Side-chain replacements in a minibinder against an actinomycete nucleotidyltransferase domain

The starting design is a 65-residue minibinder that lays its first helix and third strand against a nucleotidyltransferase domain-containing protein from Actinomycetes. All structures and outcomes described here come from computation, not from experiment.

Target sequence: MTSRPMVGVGMPAALHLEAFGREIDAAFGHLPYLVGTAAVGKQWRDVDVRLILPDEEFDTLFPAVDPEQPDGRWGLLCAALSELARQRTGLPVDFQIQRMSVANDRYPGPRLALGIHDRNGQ

Starting binder sequence: SKLERYMEDARYFILLNAQEDPVNYPGLEGARVEVTEKDLVITARLFKKGETEPIAILEWDVNLN

Modelled complex:
Amino acid sequence: MTSRPMVGVGMPAALHLEAFGREIDAAFGHLPYLVGTAAVGKQWRDVDVRLILPDEEFDTLFPAVDPEQPDGRWGLLCAALSELARQRTGLPVDFQIQRMSVANDRYPGPRLALGIHDRNGQ
Amino acid sequence: SKLERYMEDARYFILLNAQEDPVNYPGLEGARVEVTEKDLVITARLFKKGETEPIAILEWDVNLN
């Protein structure tokens, strides 16, 4: 078996993603994950970052009132946090908040937690 | 230097991420990390104890600007 590549975003951007991850964790109580192509190599166009919440927490934040109408709060929050992440990191971050059961069912690929490394902390 | 610091960051990053994923990276007792740099590309390689084939490779392009 070949070794598995890990994190393709480079430096110092990787440190900035870590700091963004810690900011998300402080706000939401969970670290986000780097997923998709950037999680496994250097051949990426977008940097996909996902905050994967337990179903109950997700549903509390984004109650499904009308299945025919997307939750505008979800869309706006994801867009705003994507822009913040882009400003923080200089990377083309696509940030989404996802329901855990949906994420696990639909996107089972590798996930790399953002924010577990603290350059200056213990 | 920044480059030396980034190499140390890569060492901790690959180990910590593997430790947080025991399904894909079991058995990390005594694991070692080798970090090299060439032409502003940092490569970290994670090895289980006593093994010569890495179980994970991290490759970072470095921007010093």
């Amino acid at each position: 078996m070949t070794s598995r590549p890990m994190v393709g975003v480079g430096m110092p951007a990787a440190l900035h993603l870590e700091a963004f991850g810690r900011e998300i964790d402080a706000a939401f109580g969970h670290l986000p994950y780097l997923v998709g192509t950037a999680a496994v190599g250097k051949q990426w166009r977008d940097v996909d970052v996902r905050l994967i919440l337990p179903d109950e927490e997700f549903d509390t934040l984004f109650p499904a009132v009308d299945p025919e109408q997307p939750d505008g709060r979800w869309g706006l929050l994801c867009a705003a946090l994507s822009e913040l992440a882009r400003q923080r990191t200089g990377l083309p971050v696509d940030f989404q908040i996802q329901r855990m059961s949906v994420a696990n069912d639909r996107y089972p690929g590798p996930r790399l937690a953002l924010g577990i490394h603290d350059r200056n902390g213990q | 230097s920044k480059l030396e610091r980034y190499m140390e960051d890569a060492r901790y990053f690959i180990l910590l991420n593997a430790q947080e994923d025991p399904v894909n990276y079991p058995g990390l007792e005594g694991a070692r990390v080798e970090v090299t740099e060439k032409d502003l590309v940092i490569t970290a390689r994670l090895f289980k104890k006593g093994e010569t084939e890495p179980i994970a490779i991290l490759e970072w392009d470095v921007n010093l600007n």

The binder's helix runs across target Met11, Leu15 and Glu18 and the loop carrying Ile116, His117 and Arg119. The strand and the loop after it form backbone hydrogen bonds with target Arg4, Met6 and Met11, while binder Glu59 and Asp61 form salt bridges with target Lys42. Each trial alters the running best, initially this design.

Trial 1 changes Tyr6 to Val in the helix, where the tyrosine rests against target Met11, Pro12 and Leu15. Predicted binding shows a loss relative to the running best. The variant cannot be placed reliably on the target; valine is probably too short to cover this nonpolar patch.

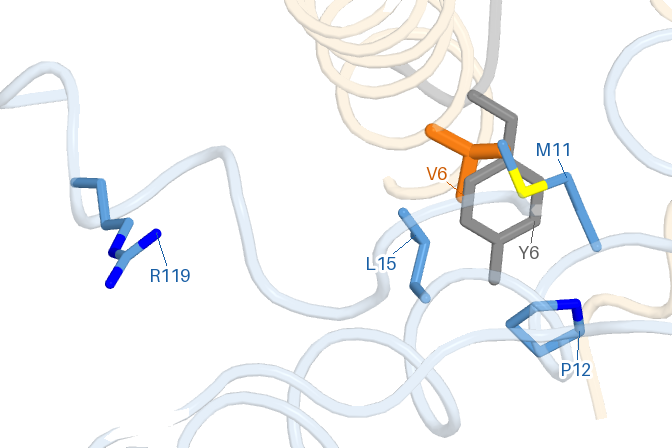
Tyr6 to Val, with the old side chain gray, the new one orange, and target Met11, Pro12, Leu15 and Arg119 blue. The close-ups each come from a single predicted structure, whose polar contacts are dashed; the description keeps to bonds found in a majority of the models.

Trial 2 combines Ala56 to Gly in the strand with Asn63 to Arg in the following loop. The alanine grazes target Ser3, Arg4 and Met6, and the asparagine shares a backbone hydrogen bond with target Met11. Our model suggests that the pair hinders recognition of the target. No dependable arrangement emerges. Glycine may loosen the strand, but either replacement could be responsible.

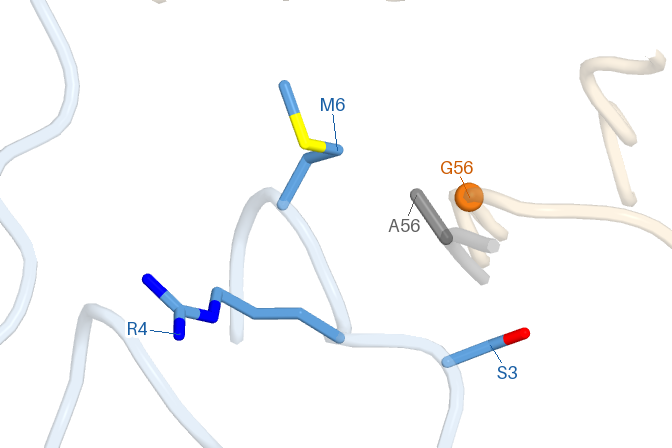
Ala56 to Gly beside target Ser3, Arg4 and Met6.

Trial 3 changes Leu16 to Ser and Glu20 to His in the helix. Both original residues touch target Ile116, and the leucine also meets His117. Versus the running best, this variant is predicted to be the stronger binder, and both replacements are carried forward. Both new residues still touch Ile116, and His20 adds a hydrogen bond to target Tyr33. Binder Phe13 and Asn17 now reach target Leu112 and Ala113, respectively, so the helix may sit better against that loop.

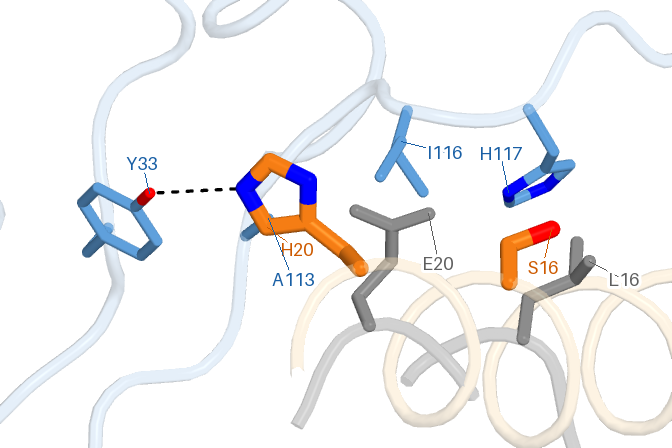
Leu16 to Ser and Glu20 to His with target Tyr33, Ala113, Ile116 and His117.

Trial 4 changes Tyr12 to Lys, at a helix position lying against target His117. The result is a much weaker predicted hit than the running best. Lysine only brushes target His117 and Gln122, and binder Phe13 and Asn17 lose target Leu112. Losing the ring and adding positive charge near target Arg119 may both contribute.

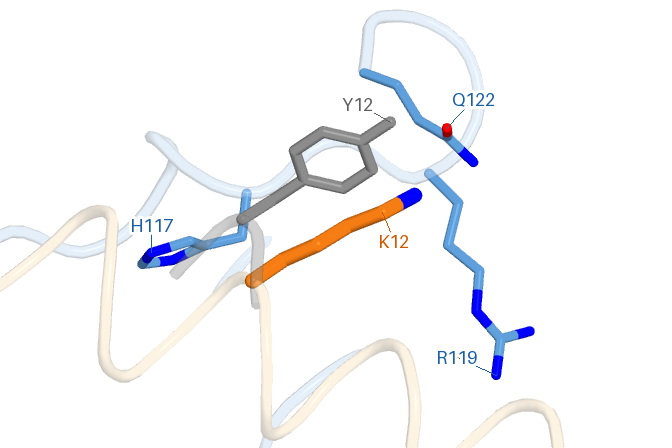
Tyr12 to Lys near target His117, Arg119 and Gln122.

Trial 5 pairs Phe13 to Ala in the helix with Asn63 to Ser in the loop. The ring sits among target Val7, Glu18, Leu112 and His117, while the asparagine's backbone bonds to target Met11. Computed binding shows a large loss relative to the running best. The binder finds no clear placement, plausibly because alanine leaves the ring's space empty, though the serine may also matter.

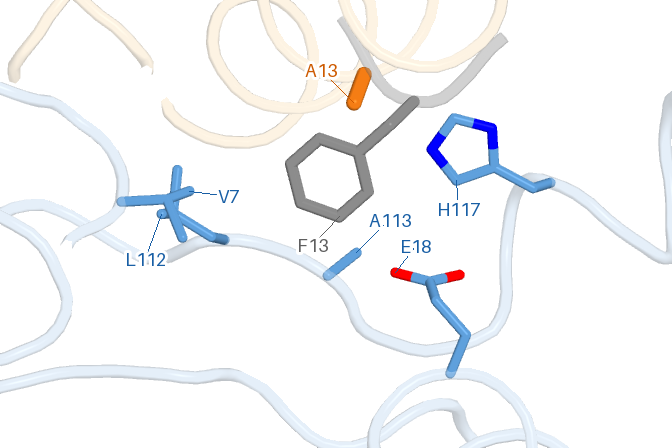
Phe13 to Ala among target Val7, Glu18, Leu112 and His117.

Trial 6 changes Trp60 to Ile in the strand, where tryptophan covers target Val7 and Met11. Our model suggests that this hinders recognition. Isoleucine touches target Gly10 and Met11, and the helix loses contacts at target Leu112 and Ala113. The smaller side chain probably fills this space less well.

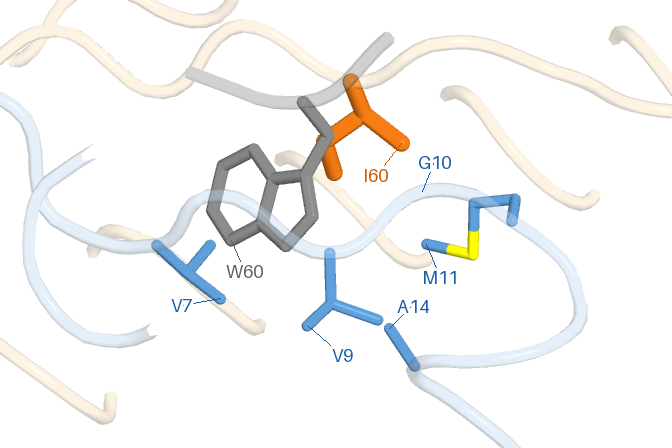
Trp60 to Ile beside target Val7, Gly10 and Met11.

Trial 7 changes Asp9 to Gln in the helix. The aspartate contacts target Leu15 and Arg119 and hydrogen-bonds to His117. Versus the running best, the variant is expected to be the weaker binder. Glutamine keeps the hydrogen bond and reaches target Met11 but loses Arg119, suggesting that a negative charge beside this arginine is useful.

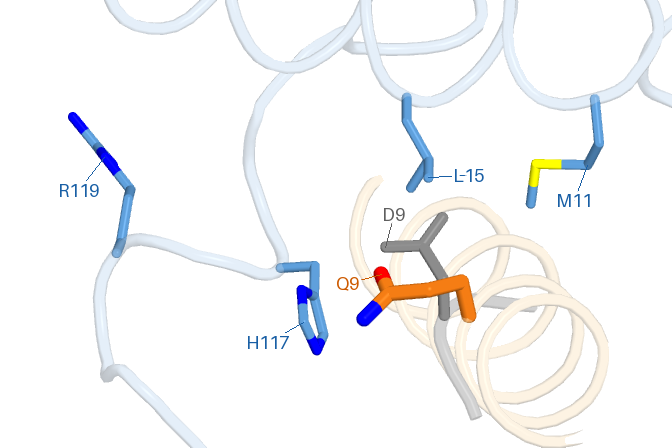
Asp9 to Gln with target Met11, Leu15, His117 and Arg119.

Trial 8 combines Arg5 to Lys in the helix with Asp61 to Ser in the strand. The arginine lies near the like charge of target Arg119; the aspartate pairs with target Lys42 and bonds to Met11 through its backbone. This binder is a much weaker modelled hit than the running best. Lys5 makes no lasting contact, and Ser61 keeps only the backbone bond. The missing salt bridge is a likely cause, though the two effects are not separated.

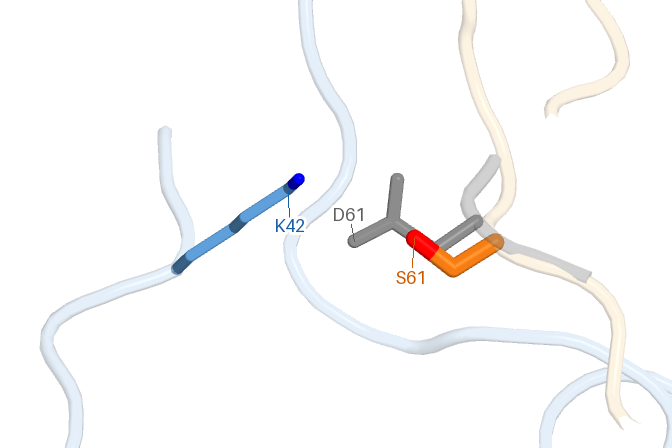
Asp61 to Ser beside target Lys42.

Trial 9 changes Phe13 to Tyr and Asn63 to Phe, altering the ring among target Val7, Glu18, Leu112 and His117 and the loop residue bonded to target Met11. Predicted binding shows a loss relative to the running best. Tyr13 touches only Glu18, Phe63 keeps the backbone bond, and binder His20 loses its bond to target Tyr33. Either replacement might unsettle the helix.

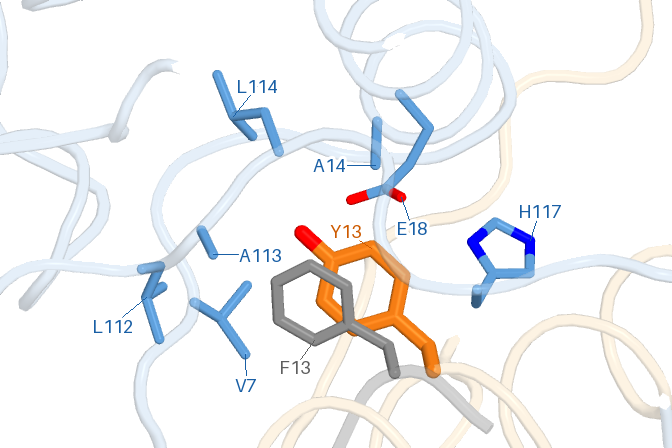
Phe13 to Tyr among target Val7, Glu18, Leu112 and His117.

Trial 10 changes Val62 to Trp, at a loop position in only light contact with target Met11. Our model suggests that this severely hinders recognition. No trustworthy complex results. The bulky ring may disturb the neighboring backbone bonds from binder Asp61 and Asn63.

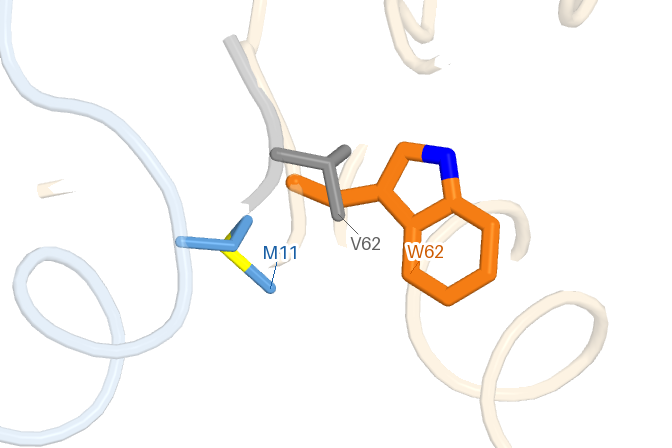
Val62 to Trp beside target Met11.

Trial 11 combines Phe13 to Arg with Asp61 to Leu. The ring contacts target Val7, Glu18, Leu112 and His117, and the aspartate engages target Lys42 and Met11. Versus the running best, the variant is predicted to be by far the weaker binder. Its position on the target is uncertain; giving up aromatic packing and a salt bridge together is a plausible reason.

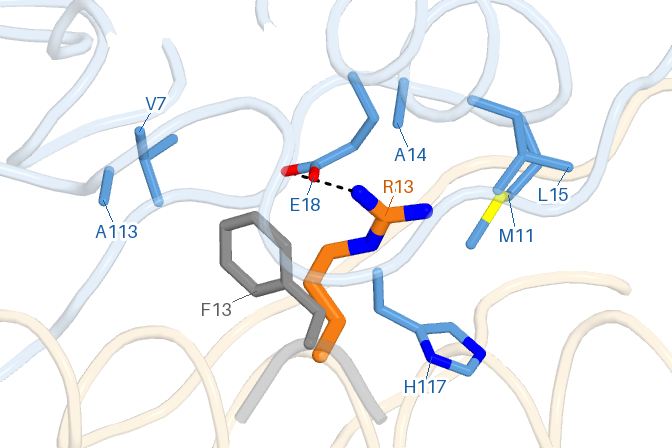
Phe13 to Arg near target Val7, Leu15, Glu18 and His117.

Trial 12 changes Asn17 to Arg in the helix and Leu58 to Phe in the strand. The asparagine touches target Leu112 and bonds to the Ala113 backbone, while the leucine lies against target Met6 and Val7. The result is a weaker computed hit than the running best. Arg17 keeps that bond and adds a salt bridge to target Glu18, but the binder shifts and Phe58 merely skims target Pro5. The larger side chains may not fit the previous arrangement.

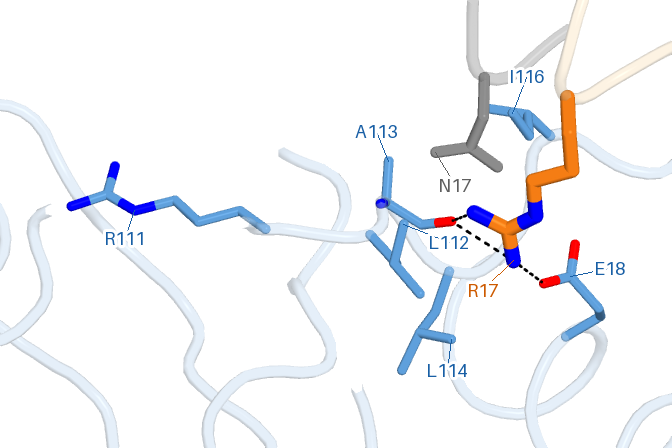
Asn17 to Arg with target Glu18, Leu112, Ala113 and Ile116.

Trial 13 changes Asp61 to Pro, at the strand position that pairs with target Lys42 and bonds to Met11. Modelled binding shows a large loss relative to the running best. Proline retains the backbone bond and touches target Gly10 but cannot form the salt bridge. This again points to the charge, although proline may also strain the strand.

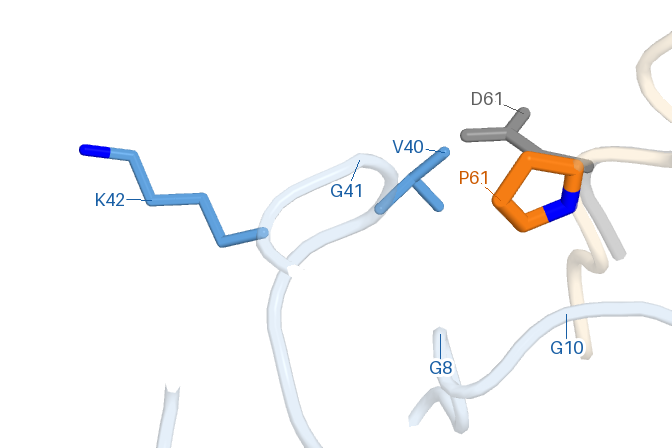
Asp61 to Pro near target Gly10 and Lys42.

Trial 14 changes Arg5 to Glu and Phe13 to Tyr in the helix. The arginine sits near target Arg119, and the ring meets target Val7, Glu18, Leu112 and His117. Our model suggests that the pair enhances recognition, and both are carried forward. Glu5 forms a salt bridge with Arg119, while Tyr13 trades Leu112 for target Met6. Relief of charge repulsion is a reasonable explanation, but the tyrosine may contribute too.

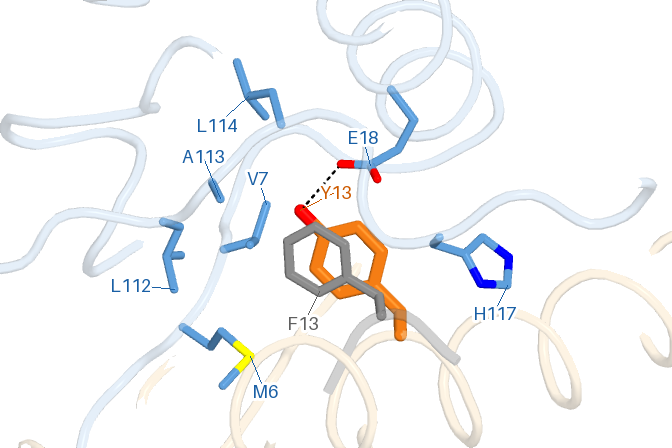
Phe13 to Tyr with target Met6, Val7, Glu18, Leu112 and His117.

Trial 15 changes Asn63 to Phe alone, at the loop position whose backbone bonds to target Met11. Versus the running best, the variant is expected to be a much weaker binder. That bond survives, so the local contacts do not explain the result. Farther away, binder Asp9 loses its contact with Met11 and its hydrogen bond to target His117.

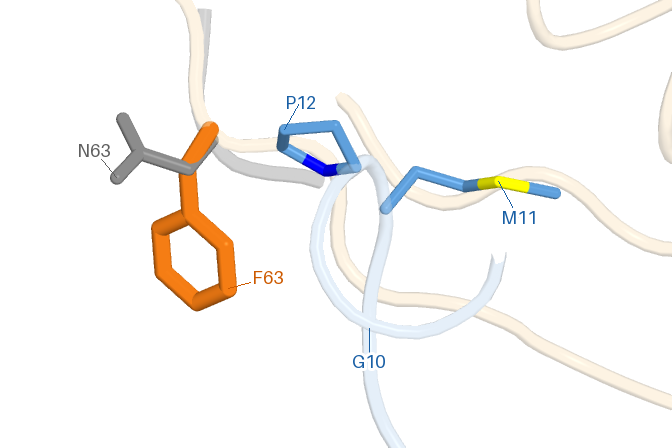
Asn63 to Phe beside target Gly10, Met11 and Pro12.

Trial 16 changes His20 to Leu in the helix, where histidine leans on target Ile116. This binder is a far weaker predicted hit than the running best. Leucine still touches Ile116, and binder Ser16 and Asn17 even gain contacts, leaving the loss unexplained. Histidine's polar ring may suit this site better than a purely nonpolar chain.

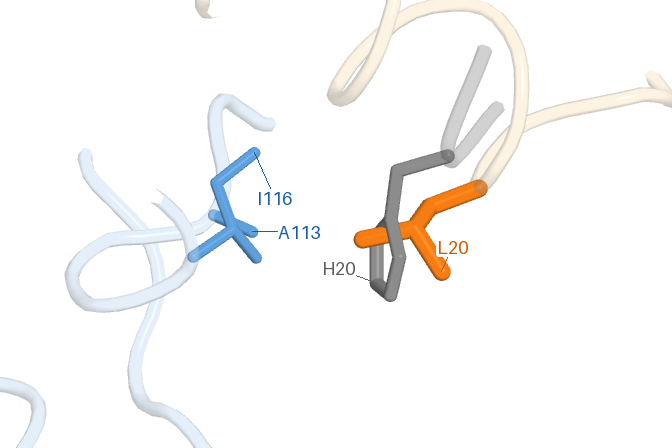
His20 to Leu beside target Ala113 and Ile116.

Trial 17 changes Leu58 to Met in the strand, where leucine now scarcely reaches target Val7. Predicted binding shows a gain over the running best, and the replacement is kept. Methionine settles against Val7, perhaps because its flexible, unbranched chain extends farther. Binder Tyr12 gains target Arg119 and binder Asn17 hydrogen-bonds to target His117, although the binder's Glu5 salt bridge and Asp9 hydrogen bond disappear.

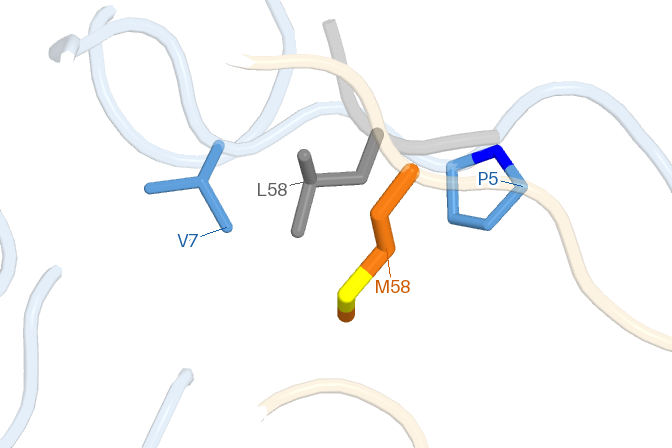
Leu58 to Met beside target Pro5 and Val7.

Trial 18 changes Tyr6 to Ile and Tyr13 to Phe in the helix. Tyr6 covers target Met11, Pro12 and Leu15, and Tyr13 meets target Val7, Glu18, Leu112 and His117. Our model suggests that the pair greatly hinders recognition. Ile6 loses Leu15, while Phe13 loses Leu112 and adds a backbone hydrogen bond with His117. Poorer coverage at position 6 would agree with trial 1, but the missing hydroxyl at position 13 may also count.

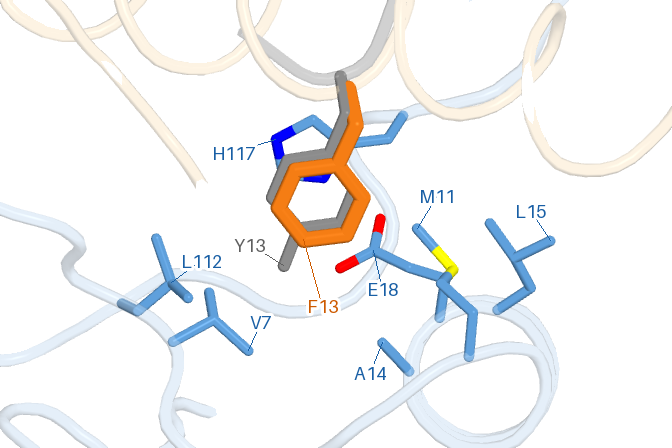
Tyr13 to Phe among target Val7, Glu18, Leu112 and His117.

The best design overall comes from trial 17 and carries Arg5 to Glu, Phe13 to Tyr, Leu16 to Ser, Glu20 to His and Leu58 to Met. It is predicted to bind far better than the start, with a confidently modelled interface.

Final binder sequence: SKLEEYMEDARYYILSNAQHDPVNYPGLEGARVEVTEKDLVITARLFKKGETEPIAIMEWDVNLN

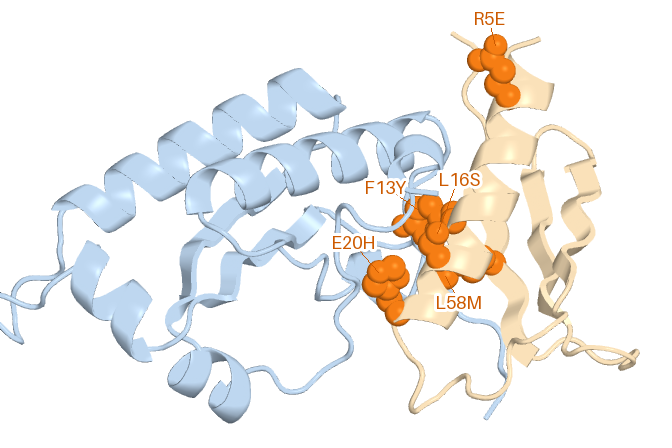
The final complex, with the target pale blue, the binder pale orange, and side chains that differ from the start as orange spheres.

On the binder's helix, the predictions favor aromatic rings: Tyr6 over target Met11, Pro12 and Leu15, Tyr12 beside target His117 and Arg119, and Tyr13 among target Val7, Glu18, Leu112 and His117. They favor acidic residues near target Arg119, namely binder Asp9 and, less certainly, Glu5. Farther along, polar Ser16, Asn17 and His20 meet target Gln122, His117 and Ile116, respectively. The preferences at binder positions 5, 13, 16 and 17 rest only on paired replacements.

On the strand and loop, the predictions favor flexible, nonpolar Met58 against target Val7, a large Trp60 over target Gly10 and Met11, and acidic Asp61 opposite target Lys42, with the backbone of binder positions 61 and 63 bonded to Met11. They argue against shrinking the aromatic side chains, placing positive charge near target Arg119, removing the acid at binder position 9 or 61, putting leucine at 20, or adding bulky rings at 62 and 63.